# Designing a minibinder against orotidine 5'-phosphate decarboxylase

The target is orotidine 5'-phosphate decarboxylase from a marine sediment metagenome.

Target sequence: MGVVSKIKEASDLPIIADFKIADVPHTNQRIARCAYDAGADAVIAHAFVGRDSLEAIIKVAEEKGDRGVIVVPNMSHPGASMFIGSVSERMAKLAVDVGATGVIGPATRPKEIMALRSWVGKELLILTPGVGV

Starting binder: RRYKIFIIIHFGPGSDEDEHVDEAVELVKKDQKKAEELPSDDVVIAITIDPEKNEATLSIVIN

Computed backbone of the complex, before any changes:
């Protein structure tokens, strides 16, 4: 976590710690606490771990001063279609239901981004990293 | 007001180490300066840092 605290010292920008958190509830809480205590403004977690594991992170985020939780409702590599791709709508809606700050979307797939927006509503943050300047 | 620029720090397996911290800080400073020079208020920009690879990527993030 030293890199988070050092970047926090060097920049006023919001810091998202991308651990792709994907564990049972109490382990998710330990990871989130560690990131927030290091100075992260938000963490990134997979939705496929289910409601209880996401809610565990949301609870820590609230305890640490309403920090951010960004949820991954799908992935963009071809293998994602084997399992998680078929339930991506359910996972995106779960992110909304638990009170996540935002979701991750695929930068190069505009139809999927449009679907994601329709599932999560107008207000939720959609982050689409990966397209260069 | 809304943030237009975010830093995303990617962590891989065994990435909880400080060996690349100073390099990551310099990458953030460089890319932040570049991002602040971009003229649009409607664009969300991510500075994505991978400390293990000593890589930084400046990308447009749609919100």
């Amino acid at each position: 976590m030293g890199v988070v605290s050092k970047i926090k010292e060097a920049s006023d920008l919001p810091i998202i710690a991308d651990f792709k958190i994907a564990d049972v509830p109490h382990t998710n809480q330990r990871i989130a606490r560690c990131a927030y205590d290091a100075g992260a403004d938000a963490v990134i977690a997979h939705a496929f771990v289910g409601r209880d594991s996401l809610e565990a992170i949301i609870k820590v985020a609230e305890e640490k001063g309403d920090r951010g939780v960004i949820v991954v409702p799908n992935m963009s590599h071809p293998g994602a279609s084997m399992f998680i791709g078929s339930v991506s709508e359910r996972m995106a809606k779960l992110a909304v239901d638990v009170g996540a700050t935002g979701v991750i979307g695929p930068a190069t797939r505009p139809k999927e981004i449009m679907a994601l927006r329709s599932w999560v509503g107008k207000e939720l943050l959609i982050l689409t990293p990966g397209v260069g300047v | 007001r809304r943030y237009k620029i975010f830093i995303i720090i990617h962590f891989g397996p065994g990435s909880d180490e400080d060996e690349h911290v100073d390099e990551a800080v310099e990458l953030v400073k460089k890319d932040q300066k570049k991002a602040e020079e971009l003229p649009s208020d409607d664009v969300v920009i991510a500075i994505t840092i991978d400390p293990e690879k000593n890589e930084a990527t400046l990308s447009i993030v749609i919100n």

None of these binders has been made or assayed, so every structure and outcome is a computed prediction.

## The first strand and the helix

Q: What do I5Y/I8W, both in the binder's first strand, do to the starting design?

A: They are predicted to impair binding, so the start remains the working design. Originally, binder I5 rests on target L13, and binder I8 on target I16 and P129. The mutant cannot be placed reliably, perhaps because one or both rings crowd these sites.

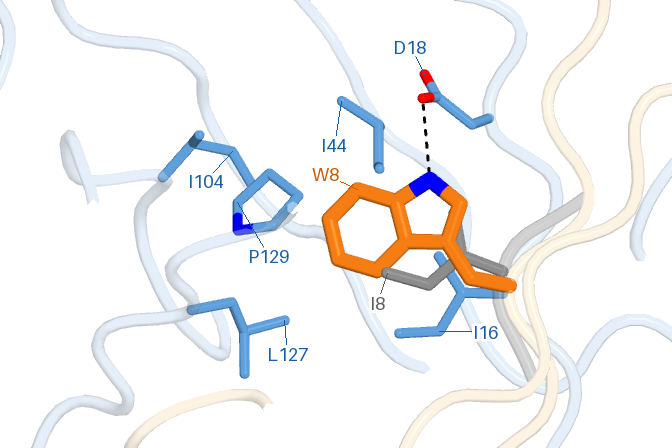
Binder change I8W near target I16, D18 and P129, with the old side chain gray, the new one orange and target residues blue. The close-ups each come from a single predicted structure, whose polar contacts are dashed; a bond that most other predictions lack is treated as absent in the text.

Q: How about I7A/V21L, in the first strand and the helix?

A: Computed binding goes down. Binder I7 normally nestles among target I7, L13 and I15, while binder V21 meets target V3 and K6. Alanine may leave a hydrophobic gap, but there is no dependable model of this complex to check.

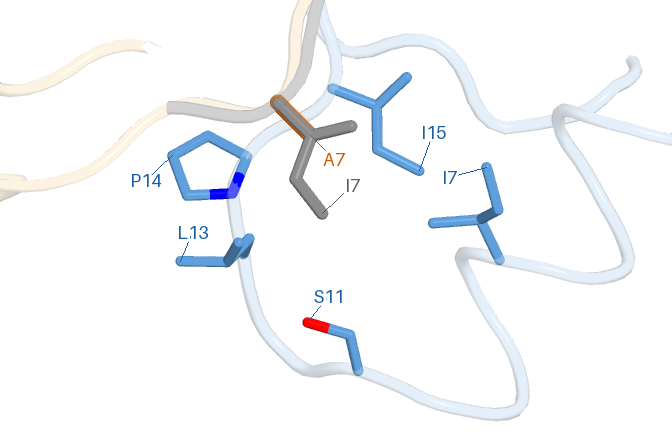
Binder change I7A beside target I7, L13 and I15.

Q: What happens with F6Y/V21M, in the same strand and helix?

A: The prediction is about level, and neither change is kept. Binder Y6 retains target P14 and I16 and adds L125, while binder M21 adds target G2 to V3 and K6. Binder N63 loses target L125. Reaching new residues need not bring a net gain.

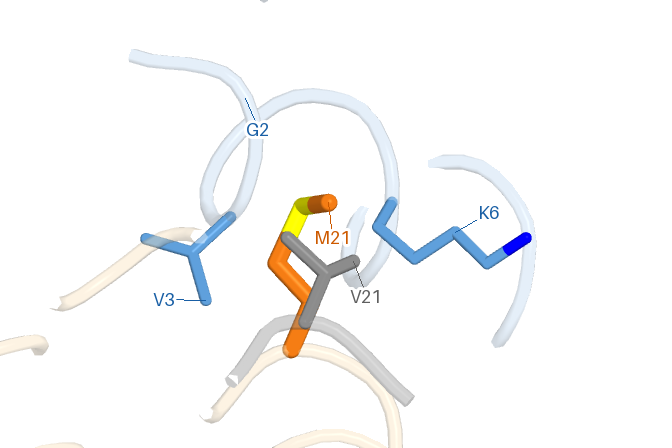
V21M beside target G2, V3 and K6.

Q: Do F11Y/P51L, in the first strand and a loop, make a difference?

A: Computed binding holds roughly steady, and the working design stays. Binder Y11 keeps target V3 and F19 but loses V4, A17 and a backbone hydrogen bond to D18. Binder L51 sits more firmly on target V3 than proline does, which may compensate.

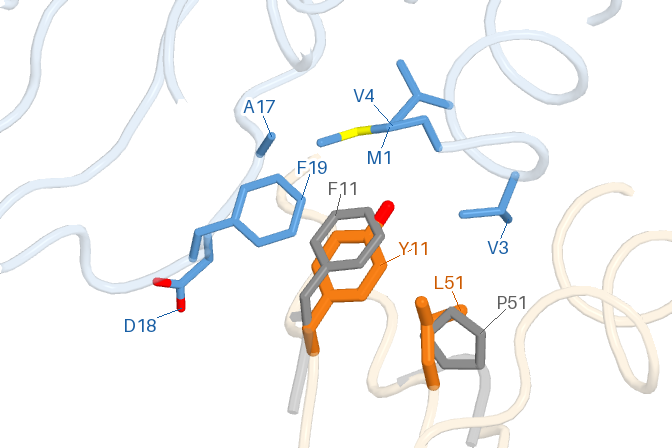
F11Y/P51L with target V3, V4, A17, D18 and F19.

## The second strand and the hydrophobic face

Q: What follows from A24G/I47V, which trim the helix and second strand?

A: The mutant comes out behind in the prediction. Binder A24 only grazes target V3 and I7, as binder I47 does target L13. The mutant's placement is uncertain, and such light contacts explain little, though glycine might loosen the helix.

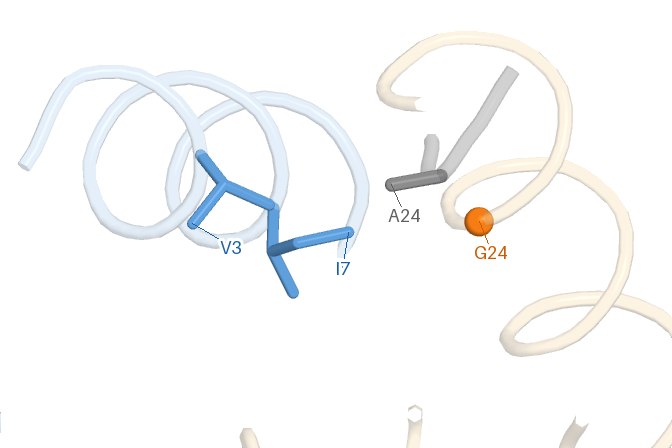
A24G near target V3 and I7.

Q: How do K4R/V44L, in a loop and the second strand, fare?

A: Computed binding goes up, and both join the working design. Binder position 4 has no lasting target contact before or after, while the longer L44 just reaches target L125. That touch hardly explains the gain, and neither change can be credited alone.

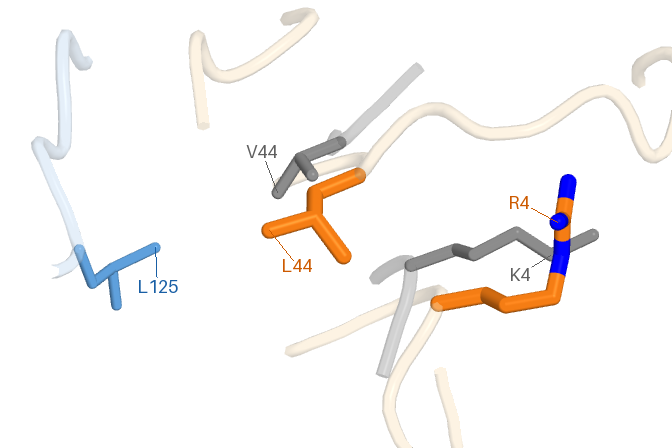
K4R/V44L with target L125.

Q: What about I8L/I62A, in the first and third strands?

A: The modelled interface deteriorates. Binder L8 keeps target P129 but trades hydrophobic I16 for charged D18, plausibly a poorer partner. Binder position 62 leaves target I113 for T128, where its backbone makes a hydrogen bond.

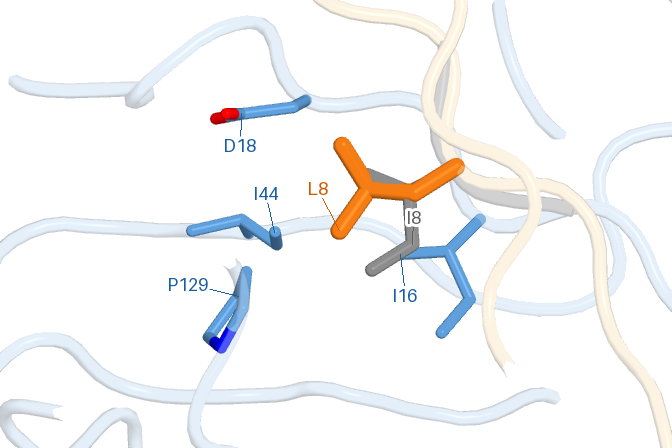
I8L among target I16, D18, I44 and P129.

Q: What is the effect of Y3M/I5A, where the binder's opening loop enters the first strand?

A: This mutant is expected to be a weaker binder. Binder Y3 lies against target P14, whereas methionine finds no stable partner. Binder A5 still meets target L13, with a smaller side chain. Either loss of nonpolar surface could matter.

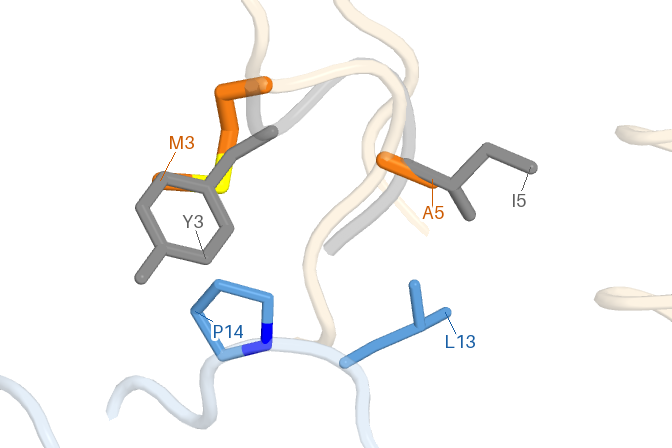
Y3M/I5A beside target L13 and P14.

Q: Suppose the helix and second strand each take a glutamine, with A24Q/T48Q?

A: Predicted binding is essentially unchanged, and the pair is dropped. Binder Q48 settles on target P129, which threonine only skims, and hydrogen-bonds to the target G130 backbone. Binder Q24 brushes target V3 but no longer I7. The added bond may merely offset the cost of shedding water.

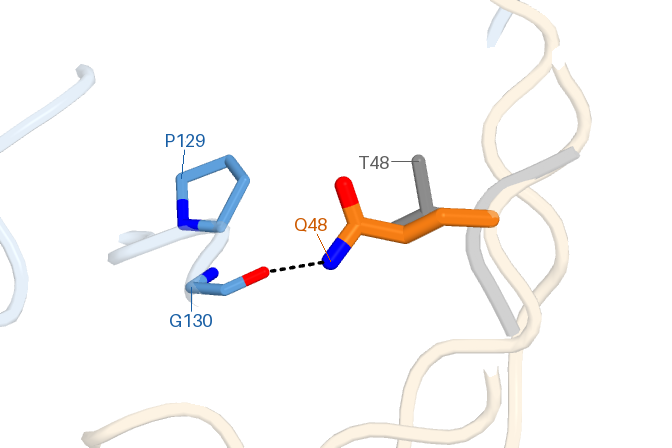
T48Q beside target P129 and G130.

## Around the target's N-terminal helix

Q: Where do I9F/I60T, in the first and third strands, leave the design?

A: It falls behind in the prediction. Binder I9 fits against target V4, I7 and I15. Phenylalanine preserves the backbone pairing and the contact with target I7, but exchanges V4 and I15 for V3, suggesting that the ring fits this recess poorly. Binder position 60 skims target T128 either way.

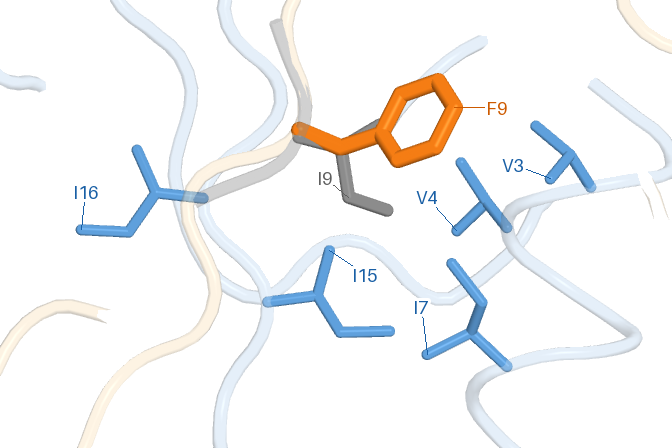
I9F among target V3, V4, I7 and I15.

Q: What if the first-strand tyrosine returns with a helix change, as F11Y/V25M?

A: Computed binding drops sharply. Binder Y11 loses target V3 and A17, and binder position 25 shifts from target K6 and I7 to I7 and A10. Binder I7 also loses target I15, and binder V28 loses target I7, although binder D18 gains a salt bridge to target K6. Since F11Y is tolerated alongside P51L, methionine is the likelier culprit, but it is not tested alone.

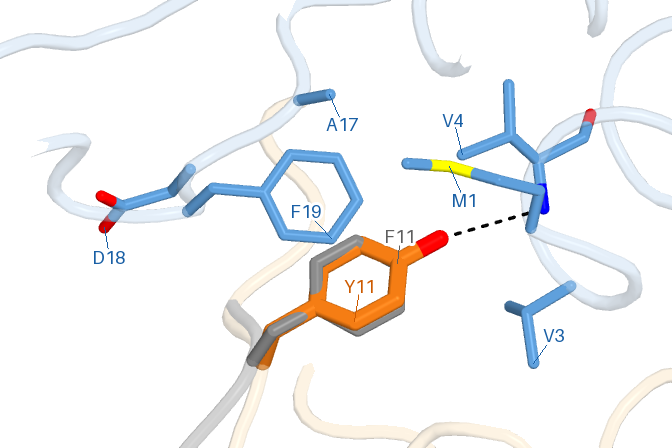
F11Y with target V3, V4, A17 and F19.

Q: How does the binder respond to E17F/Q32R, in a loop and the helix?

A: The pair is predicted to impair binding. Binder E17 hydrogen-bonds to the target M1 backbone, which the phenylalanine side chain cannot do, and the ring lies on target V3 instead. Binder R32 keeps target L13 but bonds to the backbone of S11 rather than its side chain. Either polar rearrangement may be costly.

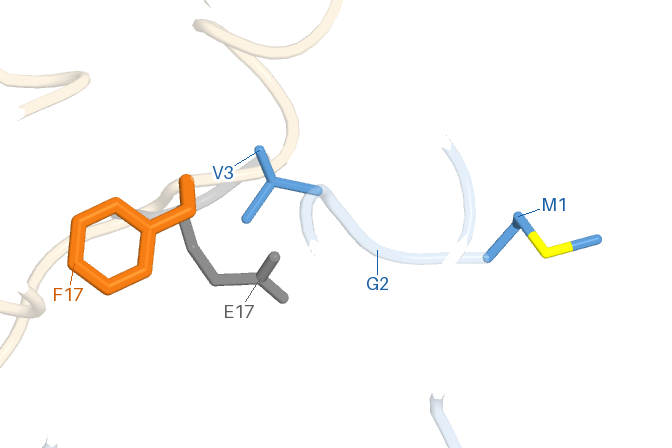
E17F near target M1, G2 and V3.

Q: And I5F/P51I, in the first strand and a loop?

A: A much weaker binder is expected. Binder I5 normally contacts target L13, and binder P51 grazes target V3, but the mutant yields no trustworthy arrangement. Both mutants with a ring at position 5 fare badly, hinting at limited room, although each carries a second change.

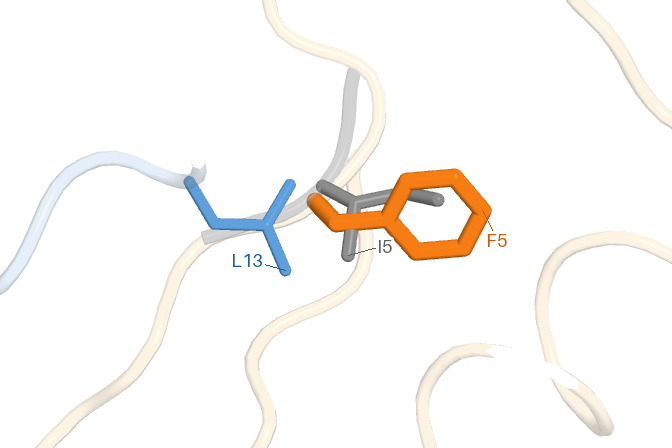
I5F beside target L13.

## The third strand and contacts across the sheet

Q: What comes of V21A/V61T, in the helix and third strand?

A: The modelled interface improves, and both changes are carried forward. Binder V61 leans on target L127, whereas the similarly shaped threonine contacts target T128 and hydrogen-bonds to it. Binder A21 still meets target V3 and K6, and binder D22 gains a salt bridge to that lysine. Either new polar interaction could contribute.

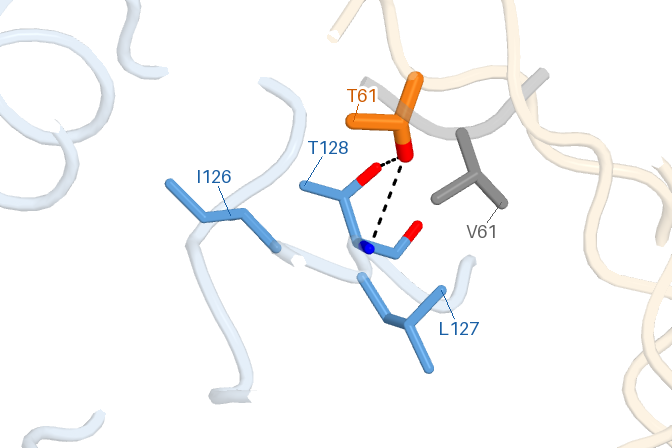
V61T beside target I126, L127 and T128.

Q: How do D18N/T48V, in a loop and the second strand, compare?

A: Computed binding goes down. Binder D18 hydrogen-bonds to the backbone of target G2 and V3, while asparagine holds only G2. A negative charge generally suits the start of a helix, so its removal may hurt. Binder V48 presses closer to target P129 but lacks threonine's hydroxyl.

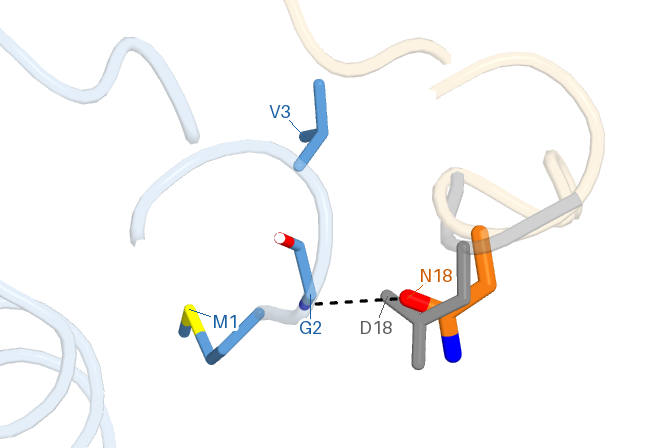
Binder change D18N near target M1, G2 and V3.

Q: What do A24V/N63Q do, in the helix and at the binder's C-terminus?

A: The mutant comes out ahead in the prediction and becomes the working design. Binder N63 already hydrogen-bonds to target R117. The longer Q63 keeps that bond, adds another through its own backbone, and reaches the target I126 backbone. Binder position 24 still only brushes target V3 and I7, so the contacts point to glutamine without isolating it.

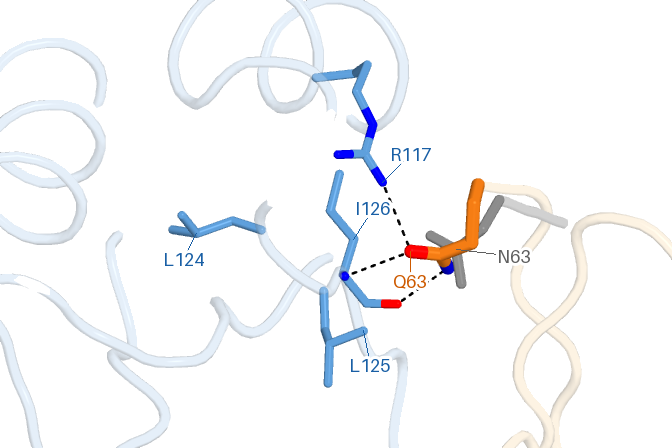
N63Q with target R117, L125 and I126.

Q: What is the result of I8V/Q32H, in the first strand and helix?

A: The modelled interface deteriorates. The shorter binder V8 still touches target I16 and P129. Binder H32 stays on target L13 but loses the hydrogen bond to S11. Binder F6 and F11 also let go of target L125 and M1, respectively, so several losses may add up.

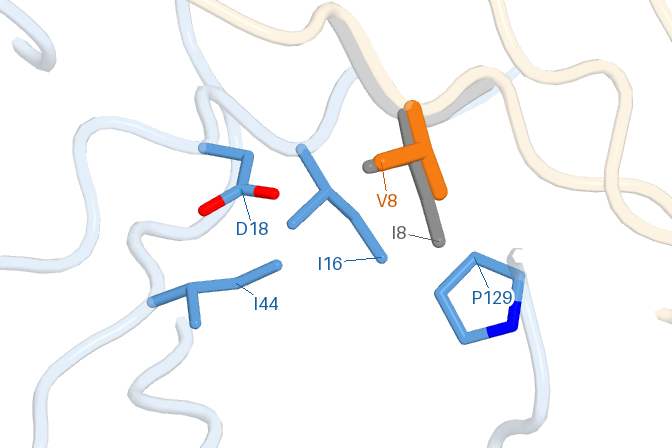
I8V among target I16, D18, I44 and P129.

Q: What if that valine accompanies a second-strand change, as I8V/A46N?

A: This mutant is expected to be a weaker binder too. Binder V8 again keeps its partners, while binder N46 grazes target L127, T128 and P129, where alanine has no steady contact. Binder L44 and T61 lose target L127 and I126, respectively. The shared valine is a suspect, but asparagine may also disturb its neighbours.

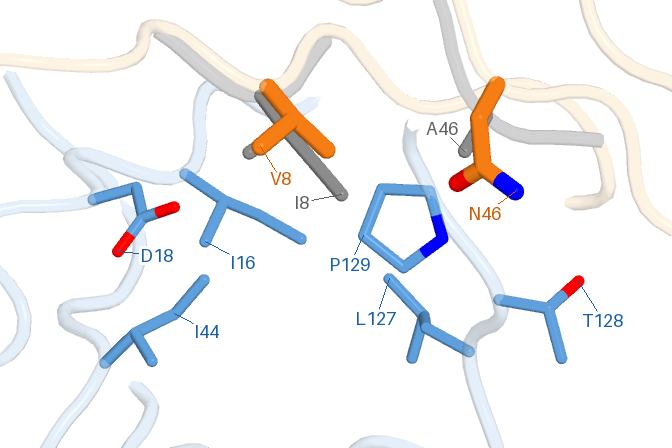
I8V/A46N with target I16, L127, T128 and P129.

## The whole interface

The best design carries K4R/V21A/A24V/V44L/V61T/N63Q and comes out far ahead of the start in the prediction, with a confidently modelled interface.

Final binder: RRYRIFIIIHFGPGSDEDEHADEVVELVKKDQKKAEELPSDDVLIAITIDPEKNEATLSITIQ

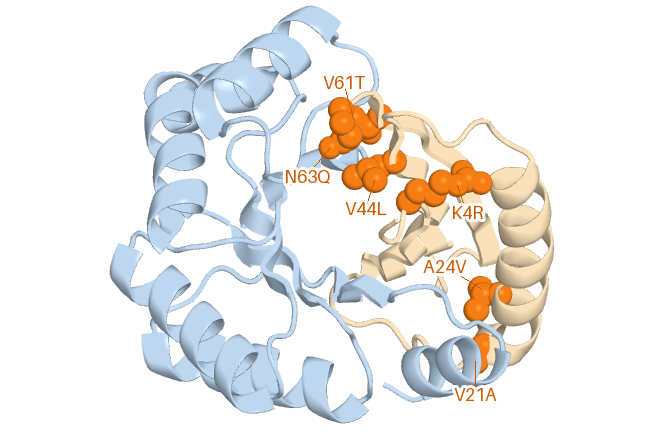
The final complex, with the target pale blue, the binder pale orange and side chains that differ from the start as orange spheres.

The predictions favor a binder strand that pairs its backbone with target P14, I16 and D18. They favor keeping isoleucine at binder positions 5, 7, 8 and 9, with aromatic residues at 3, 6 and 11. From the binder's helix, compact V25 and V28 cover target I7, while position 21 accommodates alanine, valine or methionine.

Around this hydrophobic core, the predictions favor well-placed polar groups: binder D18 at the start of the target helix, binder Q32 at target S11, binder T61 at target T128, and binder Q63 at target R117 and I126.

They disfavor rings or smaller side chains in place of the first strand's isoleucines, leucine at binder position 8, methionine at 25, and the loss of hydrogen bonds at the rim. Because every mutant carries two changes, each preference for a single position remains an inference.